Target, an antibiotic biosynthesis monooxygenase from Propionibacteriales (possibly one domain of it): MEQPVHLWHVIVTVGGETQCSSKLHDALRALQAERPFIHSVRYDEGRAELQYWEEAEEMVDAASLALRLWNEHRDSAGLPAWKVVGLEVVEQETWQSRHVITPLSQANVTPRRF

Starting antibody Fv: VH: EVQLVESGGGLVQPGGSLRLSCAASGFFSDRYYRHWVRQAPGKGLEWVARIRMIGGKTRYADSVKGRFTISADTSKNTAYLQMNSLRAEDTAVYYCSRMGPFPSPDSNVWGQGTLVTVSS VL: DIQMTQSPSSLSASVGDRVTITCRASQDIRDRLAWYQQKPGKAPKLLIYSFSNLYSGVPSRFSGSRSGTDFTLTISSLQPEDFATYYCQQKYSYPSTFGQGTKVEIK

Structure prediction before any mutation:
């Protein structure tokens, strides 16, 4: 039986104690190298925002993966002990209706400040 | 860089069983699906199965459903394809791939393939 | 299942020729189409994803386009290394399906 692929646009926001900007930038580059599916990273000294597409059968599966992402890479990428402070998980069709001129396929960019 | 290596192919009689392995090396992103795609000699590509490495959720092509089982061992960064009740039409080179239905810079890694021959 | 009908099944061309390969989906697959190149004895190599986006490292002579459920791969000026078999694949629904392939041969 044919089943459409479920895609979810994910935005995970983490935050915590102020960090050195250059050290944070290097850690976020390491995270993106370990998780190349992350197509956007924005940050300042106390927050980071990660955006990516996730394939999952249900929204809760995509959300569960999103909540684990930061801590899974904490030691390997040198990330600070920040916590998730925001989460958006939106089905592809709803995301497209909200972002009419934005293509689904987005080029990865290096971490950028807010 | 991620590399995939398939193993376990060989000659087997109809009705027999075989287990293929797909081992990944390099830094691993376990959020992607591991796929099996096969190609019969002189023929085109046929998608066979996929598994999400985390969580173990699976999908199968109708031609193999009930006979093939895909599984994962995340501690070894390896996916498996258990093939039972093999038939002559299962003869093919079996490729393992990391591919997503939606593009990602690292979602198109393929192994070299392993040959399975099902013959009397 | 979504059928992907690819044409032609083969073609002969010379270096420098413009080559066009088509793939028709049996139903709407949105943008979820990929093109692959395969040489004998090797795994397929991704050329284009989401019907028109060039994969990293792929030469700009490759391009893709779409009209409804008809998808086209174009090689603007064929090079010696482009003689291969080409496949389309829909990634819209499971089971994922491939076209039958197009063999591009030296004339």
């Amino acid at each position: 039986m044919e089943q459409p692929v479920h895609l979810w646009h994910v935005i995970v926001t983490v935050g915590g104690e102020t960090q050195c900007s250059s050290k944070l930038h290097d850690a976020l580059r390491a995270l993106q190298a370990e998780r190349p599916f992350i197509h956007s990273v924005r940050y300042d000294e106390g927050r980071a925002e990660l955006q990516y597409w996730e394939e999952a059968e249900e929204m809760v599966d995509a959300a569960s993966l999103a909540l684990r992402l930061w801590n899974e890479h904490r030691d390997s990428a040198g990330l600070p002990a920040w916590k998730v402070v925001g989460l958006e998980v939106v089905e592809q069709e709803t995301w497209q209706s909200r972002h009419v001129i934005t293509p689904l396929s987005q080029a990865n960019v290096t971490p950028r400040r807010f | 860089e991620v590399q995939l290596v398939e193993s376990g192919g060989g000659l087997v009689q109809p009705g027999g069983s075989l287990r293929l392995s797909c081992a990944a090396s390099g830094f691993f992103s376990d959020r992607y699906y591991r796929h099996w795609v096969r190609q019969a000699p002189g023929k085109g590509l046929e998608w066979v199965a996929r598994i999400r490495m985390i969580g173990g959720k699976t999908r199968y092509a109708d031609s193999v459903k009930g006979r093939f089982t895909i599984s994962a061992d995340t501690s070894k960064n390896t996916a498996y394809l258990q093939m039972n009740s093999l038939r002559a039409e299962d003869t093919a080179v079996y490729y393992c791939s990391r591919m997503g239905p939606f593009p990602s810079p690292d979602s198109n890694v393929w192994g070299q393939g392993t040959l399975v021959t099902v013959s009397s | 299942d979504i059928q992907m009908t690819q044409s032609p099944s083969s073609l002969s061309a010379s270096v420098g020729d413009r080559v066009t390969i088509t793939c028709r989906a049996s139903q709407d697959i949105r943008d979820r189409l990929a093109w692959y190149q395969q040489k004998p004895g090797k795994a397929p190599k991704l050329l284009i994803y989401s019907f028109s986006n060039l994969y990293s490292g792929v030469p700009s002579r490759f391009s893709g386009s779409r009209s409804g459920t008809d998808f086209t791969l174009t090689i603007s000026s064929l090079q010696p290394e482009d003689f291969a078999t080409y496949y389309c694949q829909q990634k819209y629904s499971y089971p994922s399906t491939f076209g039958q392939g197009t063999k591009v041969e030296i004339k």

The site combines an acidic stretch of the target, from Glu54 to Asp61, with hydrophobic residues such as Leu7, Phe37, Trp53 and Leu65. Antibody residues carry H: or L: for the heavy or light chain and are numbered sequentially along each; unprefixed residues are the target's. All structures and binding effects here are computed, not measured.

Round 1 pairs H:D106I with L:Y94L. H:Asp106 rests on Pro36, while L:Tyr94 packs on Val5 and hydrogen-bonds to Glu55 and, backbone to backbone, to Gln3. Predicted stability is essentially unchanged, and the start remains the running best. The new residues preserve these contacts except the bond to Glu55, which gains a salt bridge from L:Arg32, perhaps in compensation.

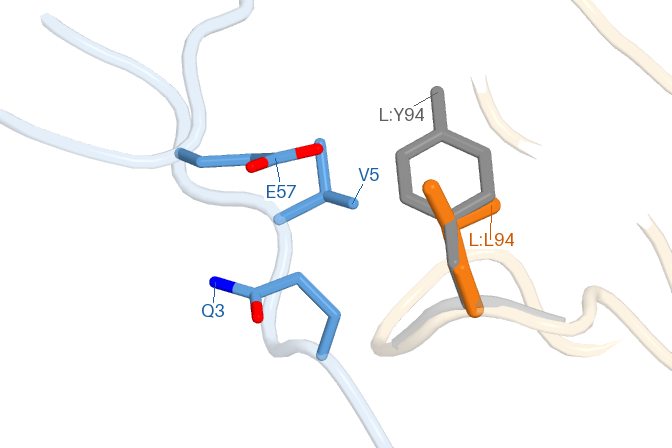
L:Y94L near Gln3, Val5 and Glu57, with the old side chain gray, the new one orange and target residues blue. Here and below, any dashes link polar atoms that lie close in one sampled model; only those that persist from model to model count as bonds in the text.

Round 2 tries H:F102W and L:S93G. H:Phe102 lies against Leu7, Trp53, Leu104 and Ser105; L:Ser93 only grazes the target's N-terminus. The pair is predicted to destabilize the complex. Tryptophan reaches Gln92 but gives up Trp53 and Ser105, and L:Tyr94 loses its bond to Gln3. The larger ring may fit poorly, or glycine may loosen the light-chain loop.

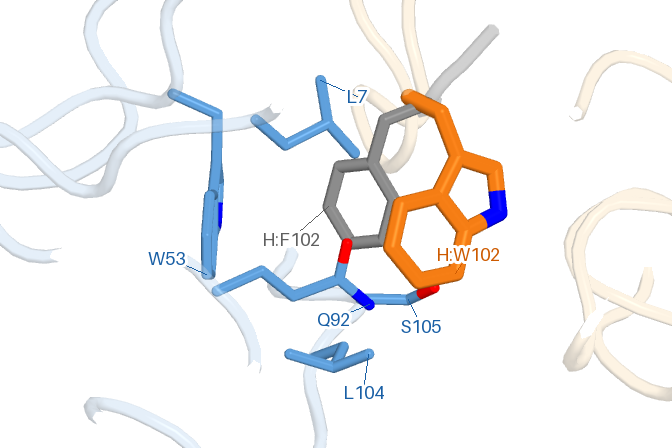
H:F102W among Leu7, Trp53, Gln92, Leu104 and Ser105.

In round 3, H:D30L replaces a residue that skims Arg35, and H:P101H one that packs on Leu7 and Glu55. The model predicts a less stable complex. Leucine finds no steady partner, and histidine keeps only Leu7. Losing proline's rigidity, or a negative charge near Arg35, could be responsible.

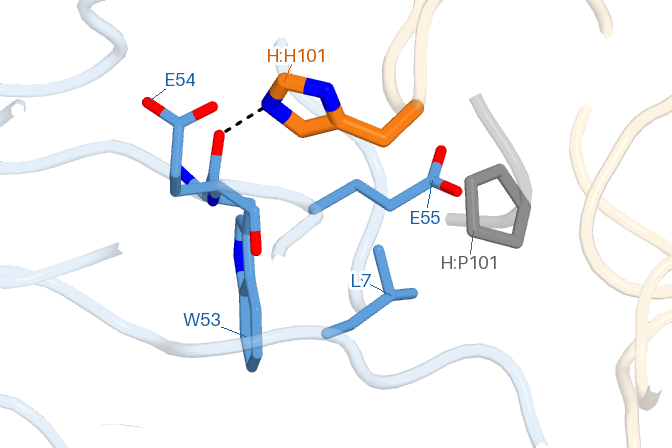
H:P101H beside Leu7, Trp53, Glu54 and Glu55.

Round 4 brings H:P103S and H:S104N. The proline has no lasting target contact, and the serine lightly touches Pro36 and Phe37. Together they are predicted to destabilize the complex. H:Asn104 packs on Phe37 and H:Ser103 brushes Leu104, but H:Phe102 leaves Trp53. Small polar side chains probably offer this hydrophobic patch too little.

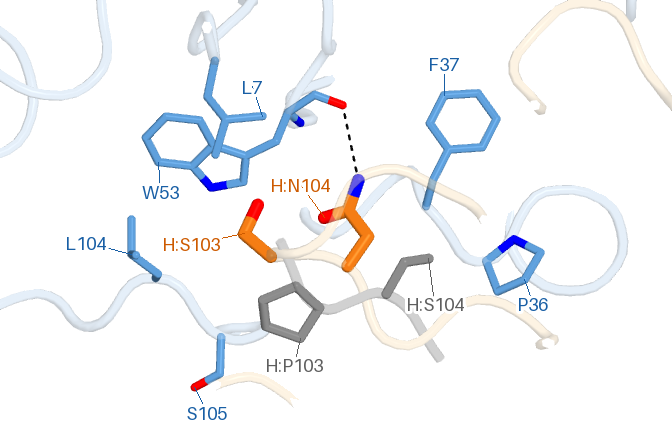
H:P103S and H:S104N near Pro36, Phe37, Trp53 and Leu104.

Round 5 combines H:Y32H, at a tyrosine packed on Phe37, with L:Y94K, at the tyrosine contacting Gln3, Val5 and Glu55. Strong destabilization is predicted. Histidine hardly reaches Phe37, and lysine trades the old contacts for Glu2. The pose shifts and H:Arg52 loses its salt bridge to Glu54, so the cost likely extends beyond the mutated positions.

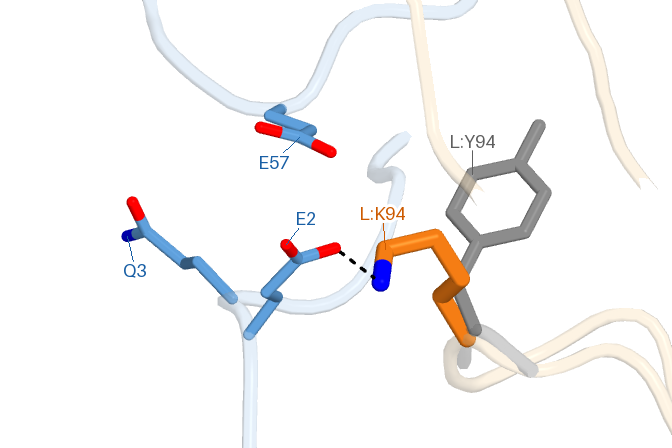
L:Y94K with Glu2, Gln3 and Glu57.

Round 6 makes H:F28P and H:Y33T. H:Phe28 just touches Arg35, and H:Tyr33 packs on Glu55. Predicted stability falls. The backbone at H:Pro28 bonds to Arg35, but threonine scarcely reaches Glu55, and the H:Lys57 salt bridge to Asp61 disappears. Shrinking the aromatic side chains may remove support for neighboring contacts.

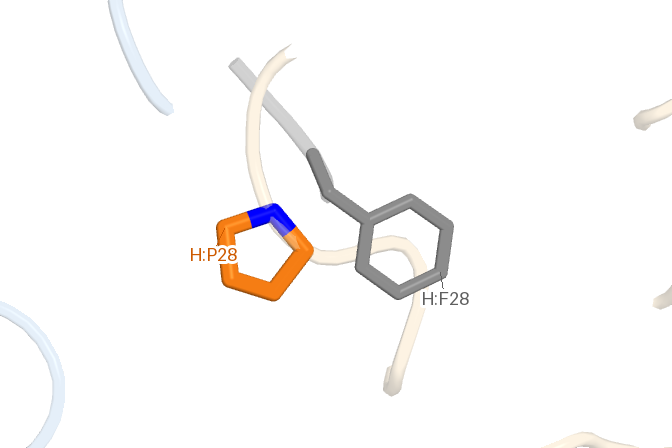
H:F28P, with no target residue close enough to be drawn.

Round 7 tests H:G55L and L:Y94S. The glycine makes no steady contact, while the tyrosine again starts against Gln3, Val5 and Glu55. This pair is predicted to stabilize the complex greatly and becomes the running best. H:Leu55 packs on Asp61 and Leu65, L:Ser94 retains the backbone bond to Gln3, and H:Lys57 adds a salt bridge to Glu58. Leucine covering helix surface that glycine cannot reach is a plausible reason, although serine's share cannot be separated.

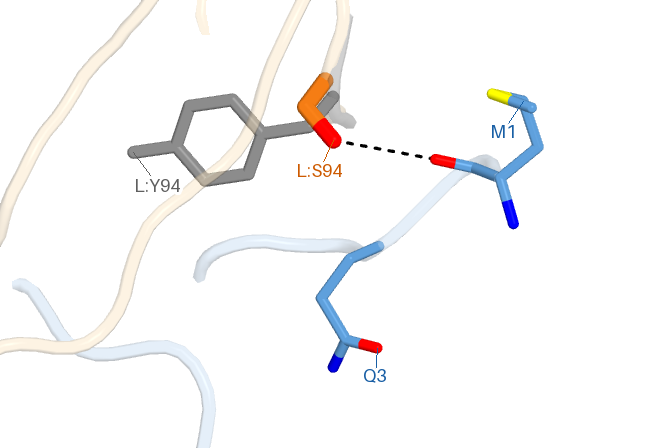
L:Y94S near Met1 and Gln3.

Round 8 introduces H:P103I and H:S104Y. In the running best, the proline still lacks a partner and the serine rests on Pro36. The mutations are predicted to stabilize the complex, and both are carried forward. Both new side chains pack on Trp53. H:Tyr104 also packs on Phe37 and hydrogen-bonds to His39 and the backbones of Phe37 and Trp53. H:Phe102 cedes Trp53 and Leu104, but the contrast with round 4 suggests that larger, more hydrophobic side chains suit this patch.

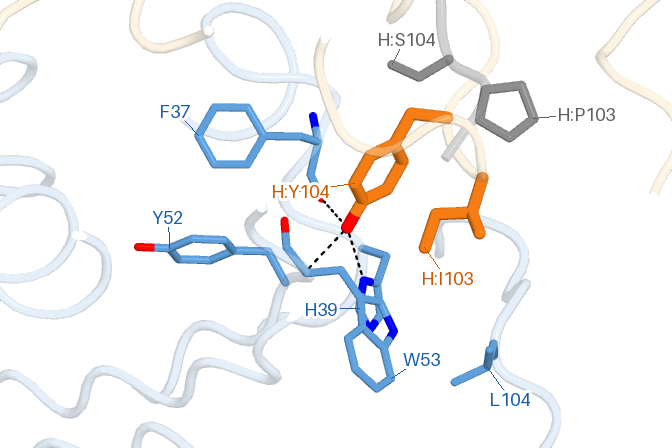
H:P103I and H:S104Y with Phe37, His39, Tyr52, Trp53 and Leu104.

Round 9 applies H:S29L and H:R52H. H:Ser29 bonds to Arg35 through its backbone; H:Arg52 forms a salt bridge with Glu54 and bonds to the Glu55 backbone. The prediction is destabilization. Leucine preserves the Arg35 bond, whereas histidine exchanges arginine's interactions for packing on Leu65, and H:Tyr104 loses His39. Shorter and mostly uncharged, histidine is probably a poor substitute beside these glutamates.

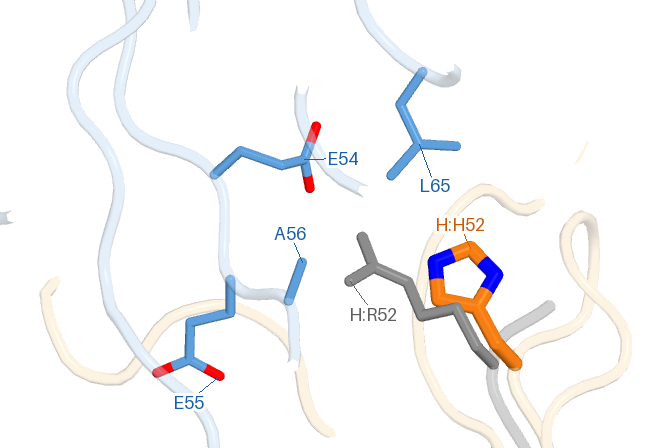
H:R52H near Glu54, Glu55, Ala56 and Leu65.

Round 10 turns to L:R32N and L:S94I. The arginine bonds to the Val5 backbone, and the serine now only skirts Glu2 and Gln3. Predicted stability stays about level, so the running best stands. Asparagine has no steady contact, and isoleucine merely brushes Met1 and Gln3. Neither position seems to contribute much here, unless their effects cancel.

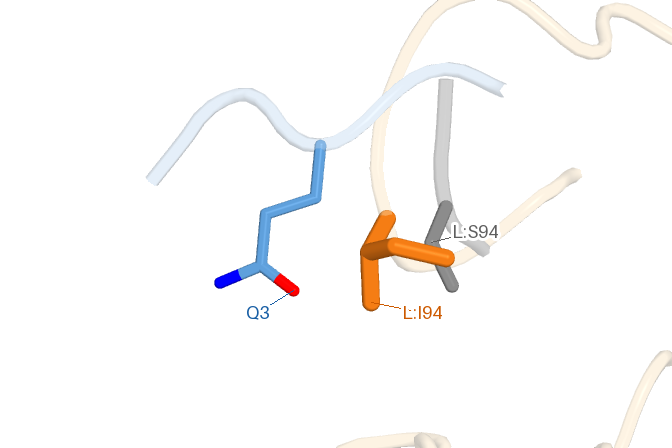
L:S94I next to Gln3.

Round 11 couples H:S29D, at the serine bonded to Arg35, with H:M99L, at a methionine grazing Glu55. These are predicted to destabilize the complex. Leucine remains just as peripheral, and aspartate makes no steady contact despite its charge. H:Phe28 takes over the Arg35 bond but leaves Ser76, and H:Arg31 leaves Phe37, suggesting an unfavorable rearrangement of CDR-H1.

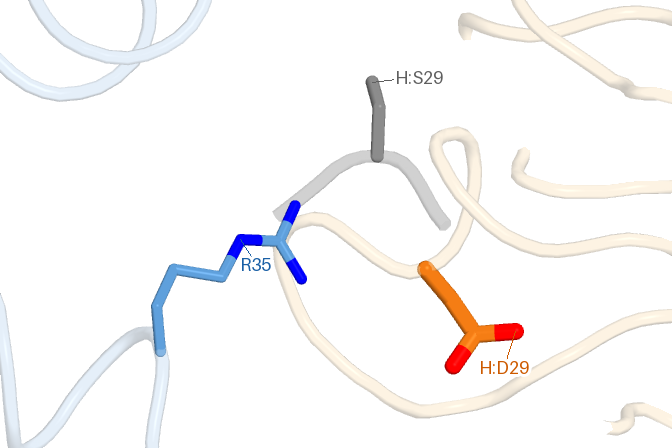
H:S29D with Arg35.

Round 12 makes H:Y32D and H:Y104F. H:Tyr32 lightly touches Phe37 and Glu54, while H:Tyr104 engages Phe37, His39 and Trp53. Predicted stability drops sharply. Phenylalanine, lacking the hydroxyl, keeps only the Phe37 packing. Aspartate has no steady contact, and the neighboring H:Ser29 and H:Arg31 lose Arg35 and Phe37, respectively. The missing hydrogen bonds likely matter, but so may placing an acid near Glu54.

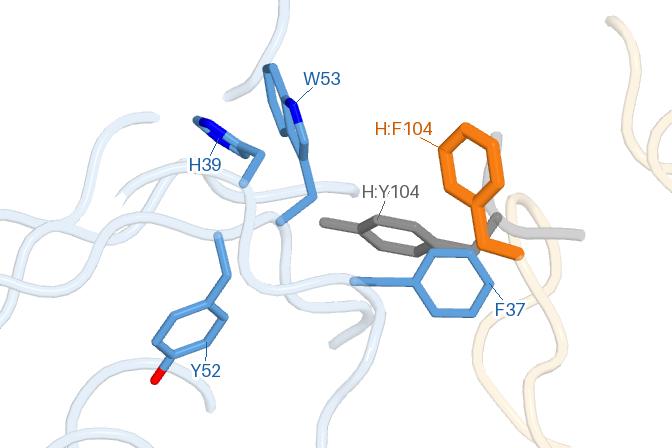
H:Y104F among Phe37, His39, Tyr52 and Trp53.

Round 13 joins H:S29K to H:P101M. The serine holds its backbone bond to Arg35, and the proline packs on Leu7, Glu54 and Glu55. The complex is predicted to be destabilized. Lysine keeps the bond, and methionine packs on Val5 and Glu55 and bonds to the latter through its backbone. However, H:Tyr33 loses Ala56 and Glu57, and H:Tyr104 loses His39. As in round 3, proline may be needed to shape the loop.

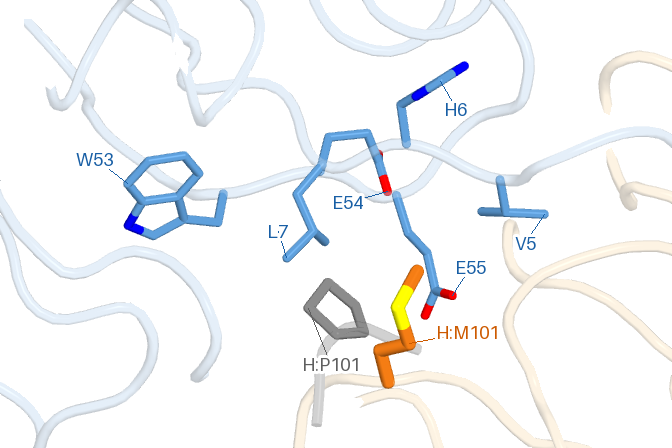
H:P101M near Val5, Leu7, Trp53, Glu54 and Glu55.

Round 14 tries H:R31Q and H:G100S. H:Arg31 packs on Phe37, Leu65 and the like-charged Arg35, bonds to the Leu65 backbone and forms a salt bridge with Glu72; H:Gly100 skims Glu55. A large destabilization is predicted. Glutamine bonds to Ser64 and Glu72 and packs on Leu65 and Arg68, while serine has no steady contact. The pose shifts, pulling H:Phe28 off Glu34 and Ser76. The lost salt bridge, or reduced backbone freedom without glycine, could explain this.

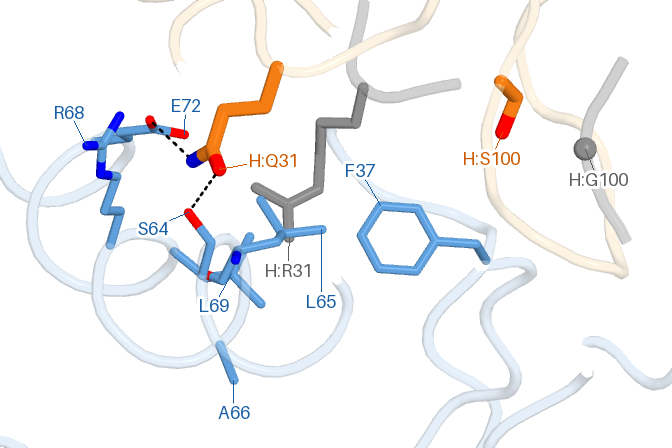
H:R31Q and H:G100S with target residues including Phe37, Ser64, Leu65, Arg68 and Glu72.

The overall best is the round 8 design, carrying H:G55L, H:P103I, H:S104Y and L:Y94S. Its interface is modelled with confidence, and its complex is predicted to be far more stable than the starting one: VH: EVQLVESGGGLVQPGGSLRLSCAASGFFSDRYYRHWVRQAPGKGLEWVARIRMILGKTRYADSVKGRFTISADTSKNTAYLQMNSLRAEDTAVYYCSRMGPFIYPDSNVWGQGTLVTVSS VL: DIQMTQSPSSLSASVGDRVTITCRASQDIRDRLAWYQQKPGKAPKLLIYSFSNLYSGVPSRFSGSRSGTDFTLTISSLQPEDFATYYCQQKYSSPSTFGQGTKVEIK

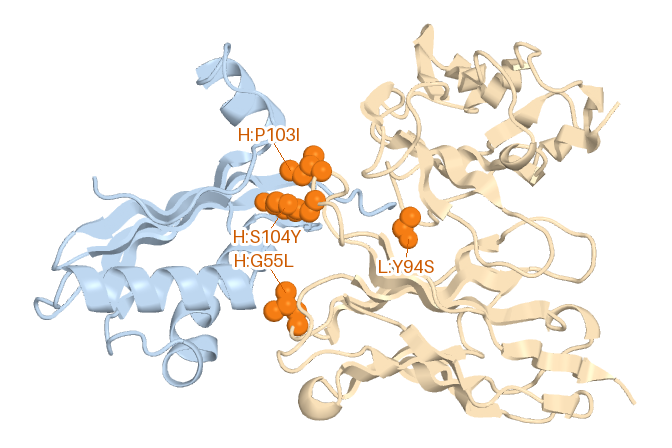
The final complex, with the target pale blue, the antibody pale orange and side chains that differ from the start as orange spheres.

Because every round pairs mutations, lessons about single positions remain inferences. The predictions favor an interface carried mainly by the heavy chain, with hydrophobic packing from H:Leu55 on the Leu65 helix and H:Ile103 on Trp53. At H:104 they favor tyrosine, whose ring can pack on Phe37 and Trp53 while its hydroxyl offers hydrogen bonds. The acidic surface suits long, positive side chains: H:Arg31 for Glu72, H:Arg52 for Glu54, and H:Arg50, H:Lys57 and H:Arg59 around Glu57. L:94 appears more tolerant, with serine retained and leucine or isoleucine appearing at little predicted net cost.

The predictions argue against small polar residues at the tip of CDR-H3, against replacing H:Ser29 or H:Pro101, and against removing H:Arg31 or H:Arg52. They also favor keeping H:Tyr32, since both its replacements accompany large predicted losses despite its modest direct contact.